# Nanobody interface with an Enterococcus RelE/StbE family addiction module toxin

Target toxin: MLNYRTTKRFDKDVKKLIKQGKPLEKLQTAMDLLINEEELGQEYKLHPLEPKNQIPKRWDMHIGGQSSDWVVIFYYEFEKNTIIFERTGSHSELFK

Starting nanobody, numbered sequentially along the chain: EVQLVESGGGLVQPGRSLTLSCAASGFTSGGNYTGWYRQAPGKQRELVAAIFFDIIVYADSVKGRFTISRDNAKNSIYLQMNSLRPEDTALYYCARANRDSSGNLYLVWGQGTQVTVSS

Co-folded model of the target and the binder:
Amino acid sequence: MLNYRTTKRFDKDVKKLIKQGKPLEKLQTAMDLLINEEELGQEYKLHPLEPKNQIPKRWDMHIGGQSSDWVVIFYYEFEKNTIIFERTGSHSELFK
Amino acid sequence: EVQLVESGGGLVQPGRSLTLSCAASGFTSGGNYTGWYRQAPGKQRELVAAIFFDIIVYADSVKGRFTISRDNAKNSIYLQMNSLRPEDTALYYCARANRDSSGNLYLVWGQGTQVTVSS
Repeated sequence: MLNYRTTKRFDKDVKKLIKQGKPLEKLQTAMDLLINEEELGQEYKLHPLEPKNQIPKRWDMHIGGQSSDWVVIFYYEFEKNTIIFERTGSHSELFK
Repeated sequence: EVQLVESGGGLVQPGRSLTLSCAASGFTSGGNYTGWYRQAPGKQRELVAAIFFDIIVYADSVKGRFTISRDNAKNSIYLQMNSLRPEDTALYYCARANRDSSGNLYLVWGQGTQVTVSS
């Protein structure tokens, strides 16, 4: 089990999603899987985010299912046993 | 049995304050969403305030007047409502995420507590 933190950008992203009435169950499930270090199903399409030489290395996880591009962007601080949630929302909006 | 019980509603004059309470029982650990919603007659249920993990959100109409808080030791959440207005009149519900026996998250709702703001 990891400690977790969220960035100010993630907090703003979440507030937007809550106000839009988005089903937060999917986001909570994804965060719980990562915090508890549980096995991820292939549907999450976990992969490194470009550019791959970023410090720290960032990860992209798809949580919206087949018809959605909803993602969570995160990274680790392994010395502190911590996961940091950086962004969430539509992939196309986050990477404009 | 999983339950949410709201209390603290009532009839108050404009400009006064109320504190709503929501006691939870029978919940599993691991739910990280809780909040207050309200529904006025003829309107859809709307968000008032929520806590997701440690992130707090308010509807624009209540920001600066209402404060959501959580007491984990008492398994309770609260809504402090200051500077009440007639348009705050509604049935107020608390909601909290829970896990079923398969580990799936779902939202549990209370029965509601009536708040009426009137002269």

All structures and binding outcomes here were predicted by computer, with designs compared on a modelled interface score, and none was measured.

## CDR2 and CDR1 along the target helices

The first mutant, with aspartate in place of Val57 in the binder's CDR2, came out far behind the starting design in the prediction. Valine had rested against target Lys15, Ile18 and Lys19, whereas the mutant could not be placed reliably on the toxin. An acid might seem a natural partner for lysines, but their long hydrocarbon stems and the adjoining isoleucine probably made this surface too nonpolar for a short, charged side chain.

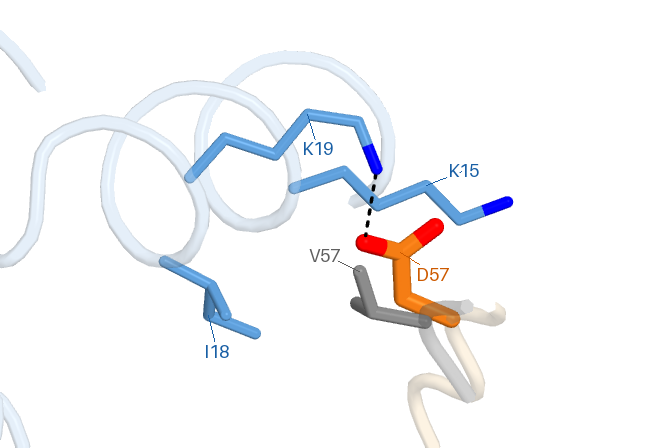
Aspartate in place of Val57, with the old side chain in gray, the new one in orange, and target Lys15, Ile18 and Lys19 in blue. The close-ups each come from a single predicted structure, whose polar contacts are dashed; some don't hold up in repeat predictions, and the text doesn't count them.

Alanine in place of Gly31 in CDR1 left predicted binding about the same. The glycine had only grazed target Gln28, and alanine found no lasting partner. Binder Tyr33 gained contact with target Glu25, but binder Asn32 lost its backbone hydrogen bond to target Gln28, and binder Lys63 came near the similarly charged target Lys19. The starting design remained the incumbent, the best design so far.

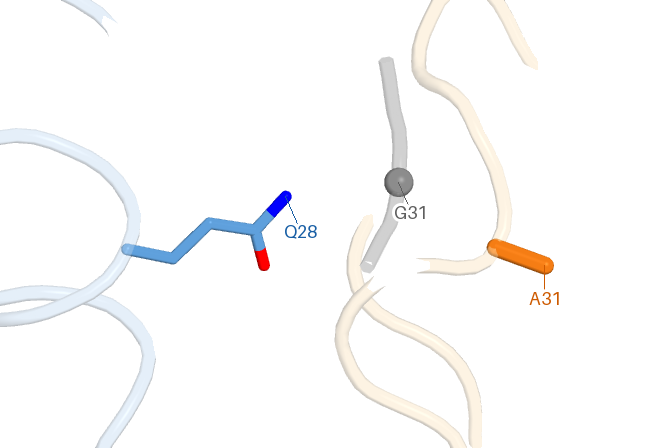
Alanine in place of Gly31, shown with target Gln28.

Arginine in place of Asn32 in CDR1 was predicted to improve binding. Like asparagine, it lay against target Gln28 and made a backbone hydrogen bond to it, but it also formed a salt bridge with target Asp32. Binder Tyr33 picked up contact with target Ile18 as well. The longer, positive side chain plausibly helped by reaching the acid without disturbing the backbone. This mutant became the incumbent.

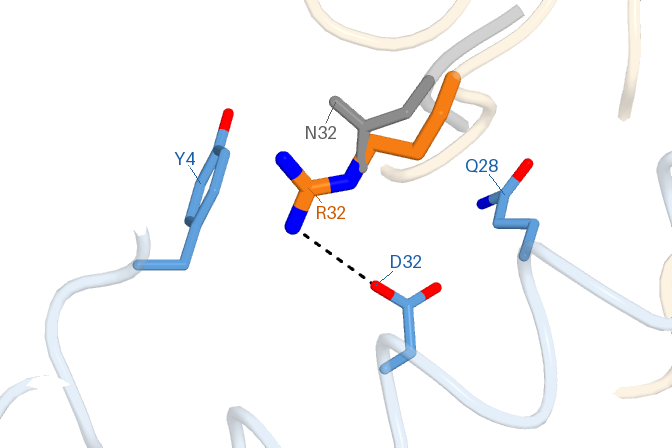
Arginine in place of binder Asn32, shown with target Tyr4, Gln28 and Asp32.

## The surfaces around target Glu25 and Lys15

Proline in place of Ser29 in CDR1, together with leucine in place of Ala97 in CDR3, gave a large predicted gain. Neither serine nor proline engaged the target steadily. Alanine had only brushed target Gln28, while the larger leucine settled against target Glu25, although binder Arg32 lost its salt bridge. Leucine may have filled spare room and proline may have stiffened its loop, but neither was tested alone. Both were carried forward with Arg32 in the new incumbent.

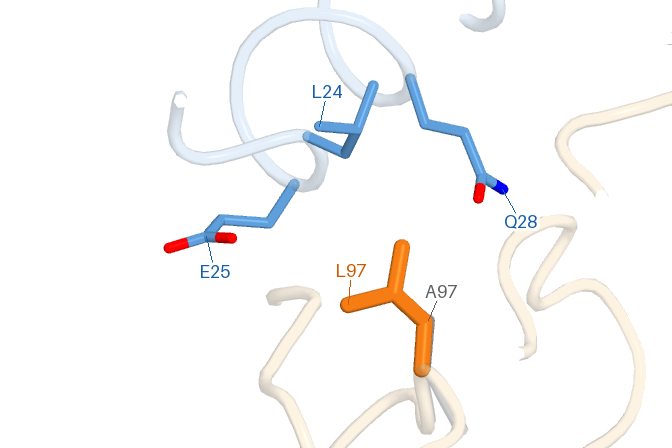
Leucine in place of Ala97, shown with target Leu24, Glu25 and Gln28.

A CDR2 mutant with tyrosine in place of Ile56 and aspartate in place of Val57 was far inferior to this incumbent by the score. Position 56 stayed at the fringe of target Lys15. Aspartate kept valine's contact with that lysine but lost target Ile18 and Lys19. In CDR1, backbone hydrogen bonding to target Gln28 shifted from Gly30 and Arg32 to Tyr33. The result echoed the earlier aspartate mutant, leaving the tyrosine's own effect unknown.

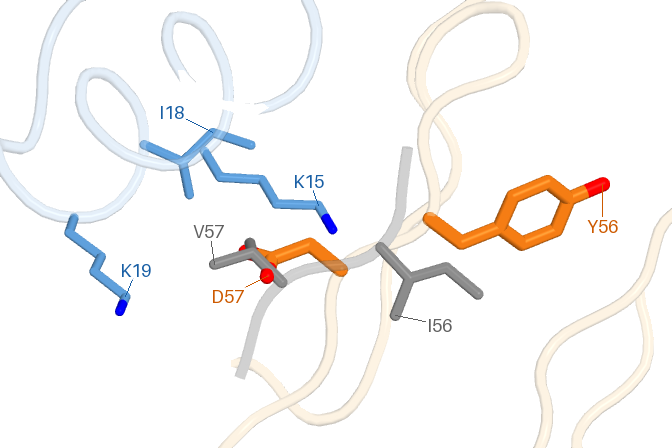
Tyrosine in place of Ile56 and aspartate in place of Val57, shown with target Lys15, Ile18 and Lys19.

Tyrosine in place of Ile55 in CDR2 was predicted to impair binding severely. Isoleucine had nestled among target Phe10, Asp11, Val14 and Lys15, and with tyrosine no trustworthy arrangement of the complex emerged. A site that suited a compact, branched hydrocarbon probably had too little room for a rigid ring tipped with a hydroxyl.

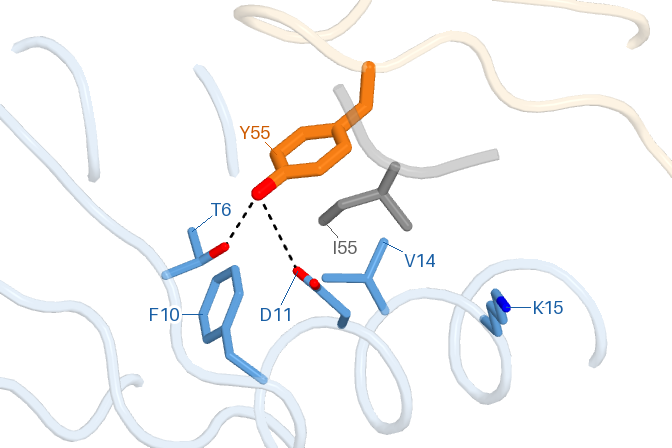
Tyrosine in place of Ile55, shown with target Thr6, Phe10, Asp11, Val14 and Lys15.

## The CDR1 glycines near target Gln28

With methionine in place of Gly31, the design came out behind the incumbent in the prediction. Glycine's faint contact with target Gln28 disappeared, and the long side chain found nothing to hold. So small a change in contacts did not explain the loss, though the loop may have accommodated methionine less easily than alanine.

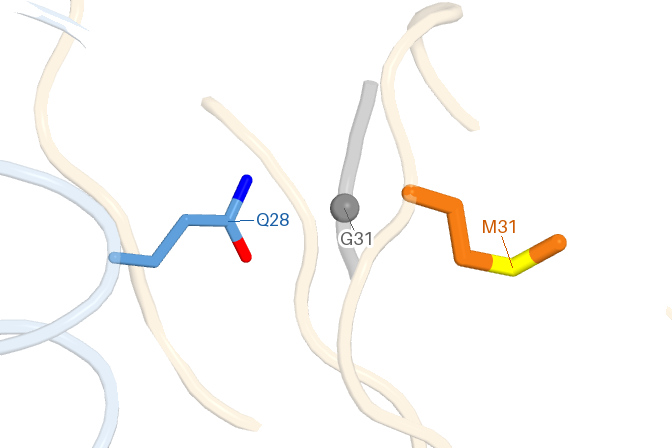
Methionine in place of Gly31, shown with target Gln28.

Valine in place of Gly31, combined with lysine in place of Arg99 in CDR3, brought a predicted loss. Neither new residue held a steady contact, so the salt bridge from position 99 to target Asp32 was gone. Binder Arg32 paired with that acid instead, and binder Phe53 and Asp54 gained contacts with target Ile35 and Tyr4 respectively, while binder Tyr33 left target Ile18. Lysine kept the charge but lacked arginine's reach and broad hydrogen-bonding head. That may have mattered, but so may the added bulk at position 31.

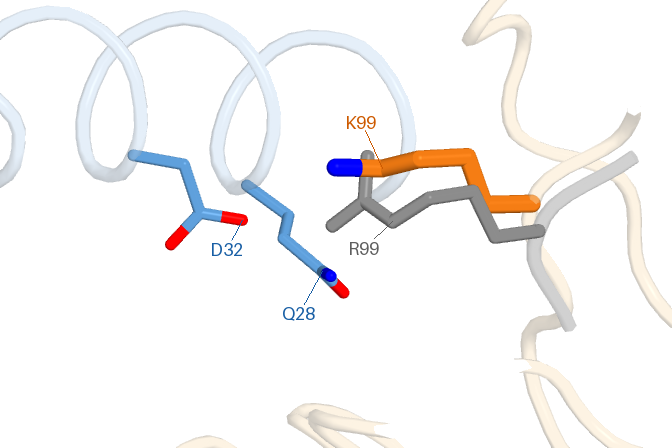
Lysine in place of Arg99, shown with target Gln28 and Asp32.

The mutant with valine in place of Gly30 was inferior by the score. Glycine had made a backbone hydrogen bond to target Gln28, whereas valine had no persistent contact. A salt bridge from binder Arg32 to target Asp32 and a hydrogen bond from binder Asp54 to target Tyr4 appeared without making up the difference. Glycine can adopt backbone angles that are difficult for valine, and the loop probably used that freedom to reach the glutamine.

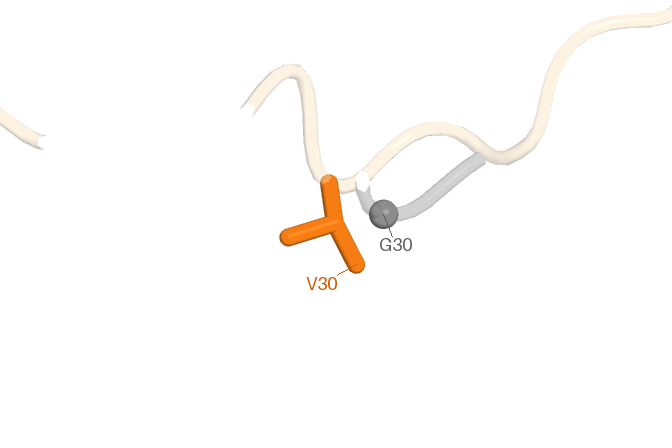
Valine in place of Gly30, with no target residue near enough to be drawn.

Tyrosine in place of Gly31 and serine in place of Leu105 in CDR3 together produced a large predicted loss. Tyrosine found no stable partner, and serine kept leucine's contact with target Glu25 but not with target Gln28. Binder Gly30 lost its hydrogen bond, and framework Leu47 came away from target Ile18 and Lys19, despite new contacts by binder Arg32, Tyr33 and Phe53. A disturbed CDR1 and thinner packing around the glutamine could each have contributed.

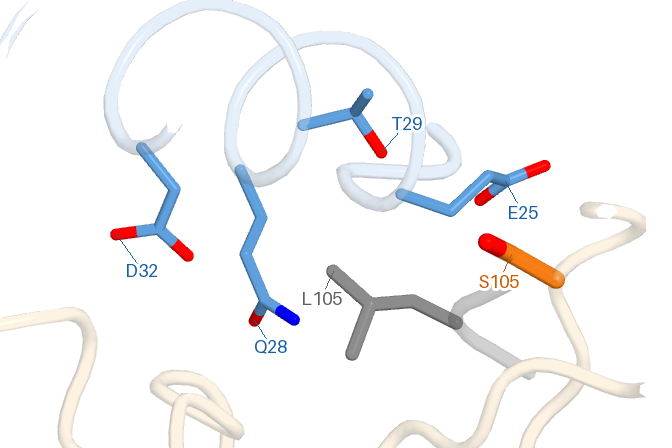
Serine in place of Leu105, shown with target Glu25, Gln28, Thr29 and Asp32.

## CDR2 and its neighbours, from target Tyr4 to Lys19

Aspartate in place of Val57, now tried alone on the incumbent, came out far behind in the prediction. It touched target Lys15 but gave up target Ile18 and Lys19, and binder Tyr33 also lost that isoleucine. Backbone hydrogen bonds to target Gln28 moved from binder Gly30 and Arg32 to Gly31 and Tyr33, while Arg32 regained its salt bridge. A charge at position 57 thus appeared to unsettle the fit as far away as CDR1.

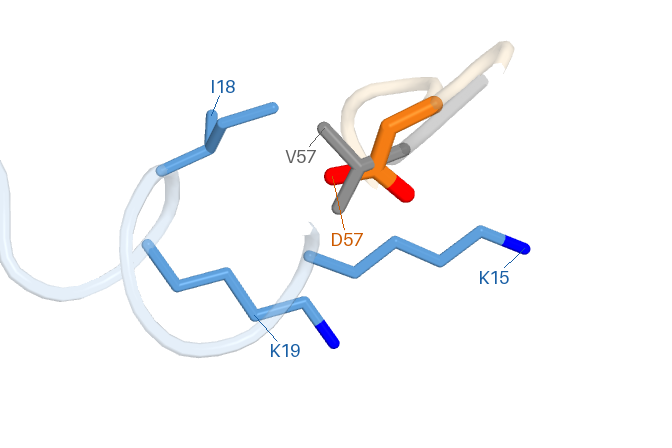
Aspartate in place of Val57, shown with target Lys15, Ile18 and Lys19.

Glutamine in place of Gly31, paired with threonine in place of Phe53 in CDR2, was predicted to impair binding greatly. Glutamine, like glycine, merely skimmed target Gln28. The phenyl ring had spanned target Tyr4, Gln28 and Met31, of which threonine reached only Tyr4. Binder Gly30 and Arg32 also lost their backbone hydrogen bonds. Removing a broad nonpolar surface was a likely cost, though it could not be separated from the replacement in CDR1.

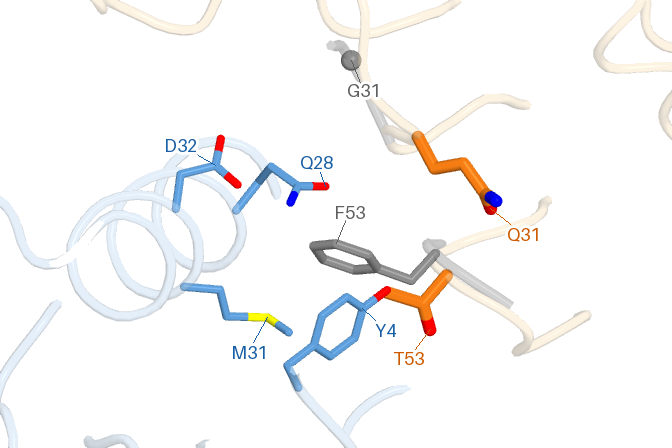
Threonine in place of Phe53 and glutamine in place of Gly31, shown with target Tyr4, Gln28, Met31 and Asp32.

A mutant carrying alanine in place of Val57 and aspartate in place of Asn98 in CDR3 came out about level in the prediction. Alanine still lay against target Lys15 and Ile18, though it fell short of target Lys19. Position 98 had no steady contact before or after. Both replacements seemed tolerated, but neither was carried forward.

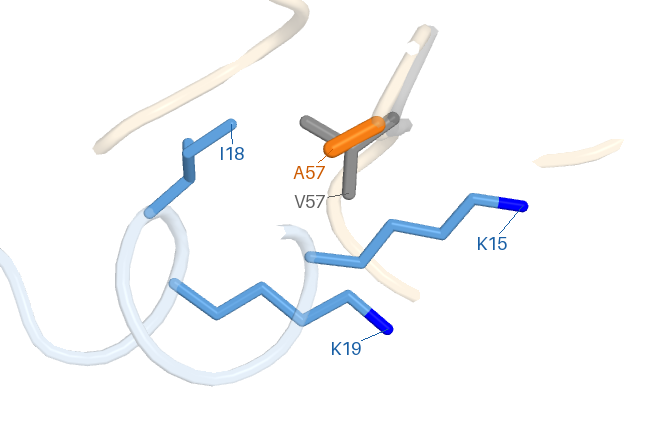
Alanine in place of Val57, shown with target Lys15, Ile18 and Lys19.

Tyrosine in place of Ala50 in CDR2 led to a large predicted loss. Alanine had made only glancing contact with target Ile18, and the mutant yielded no dependable model of the complex. Sparse contact did not necessarily mean useful empty space: the ring may have interfered with the way neighbouring binder residues met the target.

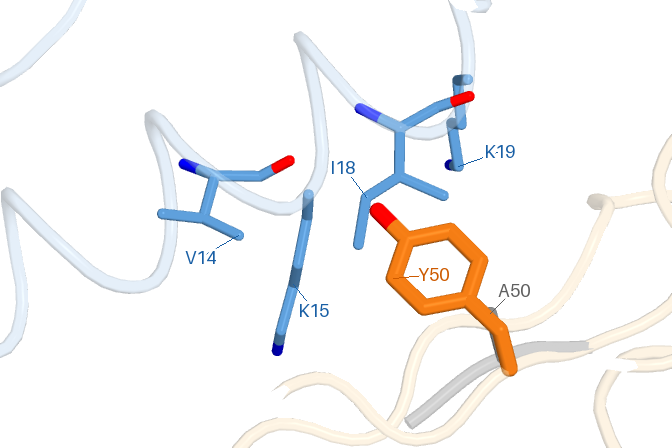
Tyrosine in place of Ala50, laid onto the incumbent's pose and shown with target Val14, Lys15, Ile18 and Lys19.

When tyrosine in place of Ala50 was joined by histidine in place of Leu97 in CDR3, the mutant was far inferior to the incumbent by the score. Here tyrosine lay against target Val14 and Ile18. Histidine kept leucine's contact with target Glu25, added target Leu24 and hydrogen-bonded to target Gln28. Other contacts appeared too, but binder Tyr33, Leu47 and Phe52 parted from target Ile18, Lys19 and Val14 respectively. The new interactions may have come at the expense of better-fitting ones.

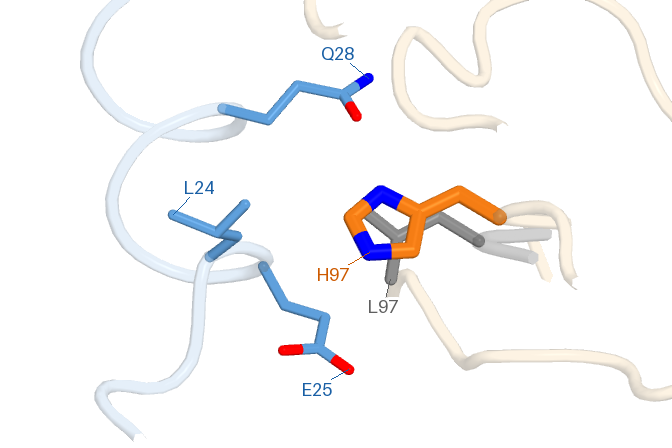
Histidine in place of Leu97, shown with target Leu24, Glu25 and Gln28.

Serine in place of Asp54 and arginine in place of Ile56, both in CDR2, were together predicted to impair binding. Both positions remained peripheral, with serine just reaching target Tyr4 and Thr6, and arginine target Lys15. Framework Leu47 lost its hold on target Ile18 and Lys19. A more positive loop near the target's lysines may have been unfavorable, but the direct contacts offered little explanation.

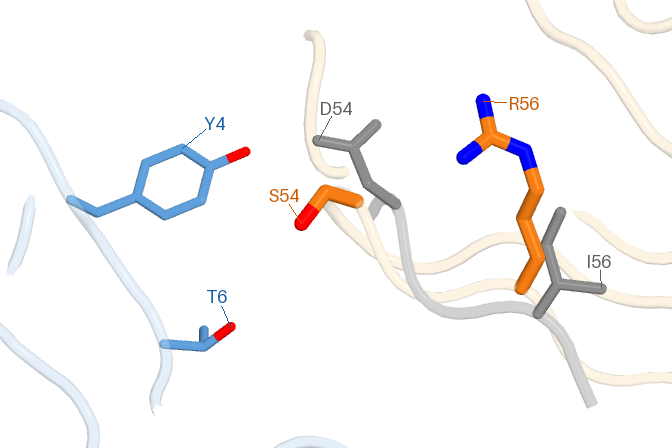
Serine in place of Asp54 and arginine in place of Ile56, shown with target Tyr4 and Thr6.

Alanine in place of Val57, on its own, made no appreciable difference to predicted binding, and the incumbent stayed. Contact with target Lys15 and Ile18 again survived while that with target Lys19 lapsed. This suggested that aspartate's trouble lay in its charged group and the loss of target Ile18, more than in any need for valine's full size.

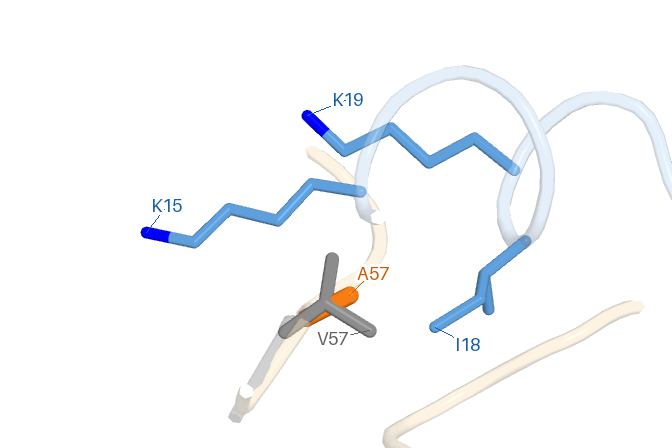
Alanine in place of Val57, shown with target Lys15, Ile18 and Lys19.

Threonine in place of Phe53 with glutamate in place of Val57 came out far behind in the prediction. Glutamate, longer than aspartate, retained target Lys15, Ile18 and Lys19 and formed a salt bridge with the last. Threonine, however, lost target Gln28 and Met31 and scarcely reached target Tyr4. Binder Tyr33, Leu47 and Ile55 also shed some packing. The salt bridge did not rescue the pair, and glutamate's own effect remained unresolved.

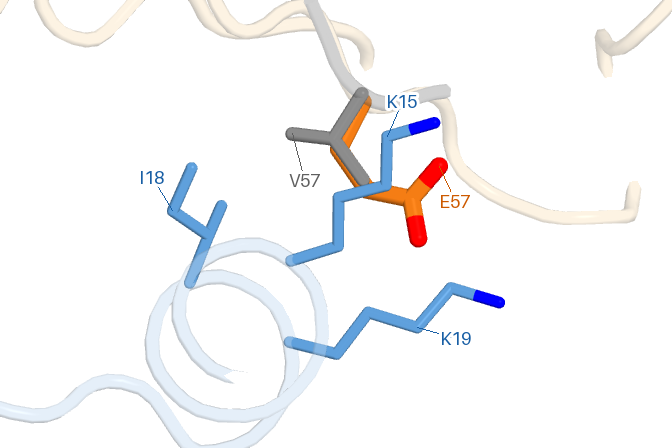
Glutamate in place of Val57, shown with target Lys15, Ile18 and Lys19.

## The whole interface

The best design overall carried proline in place of Ser29, arginine in place of Asn32 and leucine in place of Ala97. It came out far ahead of the starting nanobody in the prediction, and its interface was modelled with confidence.

Final nanobody: EVQLVESGGGLVQPGRSLTLSCAASGFTPGGRYTGWYRQAPGKQRELVAAIFFDIIVYADSVKGRFTISRDNAKNSIYLQMNSLRPEDTALYYCARLNRDSSGNLYLVWGQGTQVTVSS

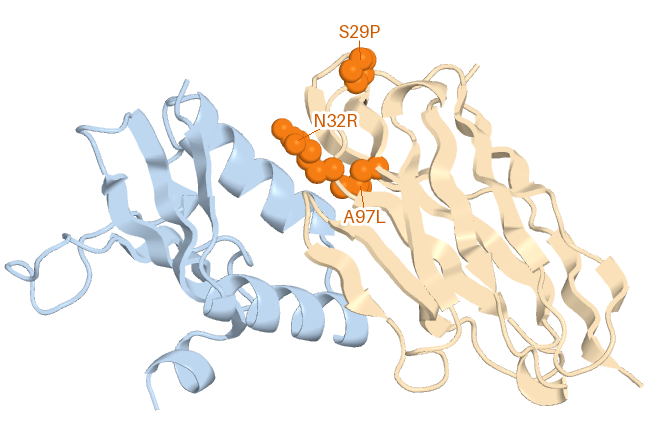
The final complex, with the target in pale blue, the binder in pale orange and the side chains that differ from the start as orange spheres.

The predictions favored a nonpolar CDR2 surface against the target helices. Binder Phe52, which was never replaced, lay across target Val14, Leu24, Leu27, Gln28 and Met31, and the ring of binder Phe53 extended that patch to target Tyr4. Position 55 suited a branched aliphatic residue, and position 57 a small nonpolar one, valine or alanine, against target Ile18. Binder Tyr33 and Leu47 also covered that isoleucine.

Around target Gln28, the favored arrangement had backbone hydrogen bonds from binder Gly30 and Arg32, with a very small residue between them. In the final model Arg32 also hydrogen-bonded to target Tyr4, whereas its salt bridge came and went among the mutants. Binder leucines at 97 and 105 lay against target Glu25, and salt bridges joined binder Arg99 to target Asp32 and binder Asp60 to target Lys19.

Single replacements argued against aspartate at binder position 57, tyrosine at 50 or 55, valine at 30 and methionine at 31. Shrinking binder Phe53 or Leu105, or replacing Leu97 or Arg99, was disfavored too, though tested only alongside other changes. Overall, the predictions favored preserving the close nonpolar fit and the CDR1 backbone contacts over adding bulk or salt bridges at their expense.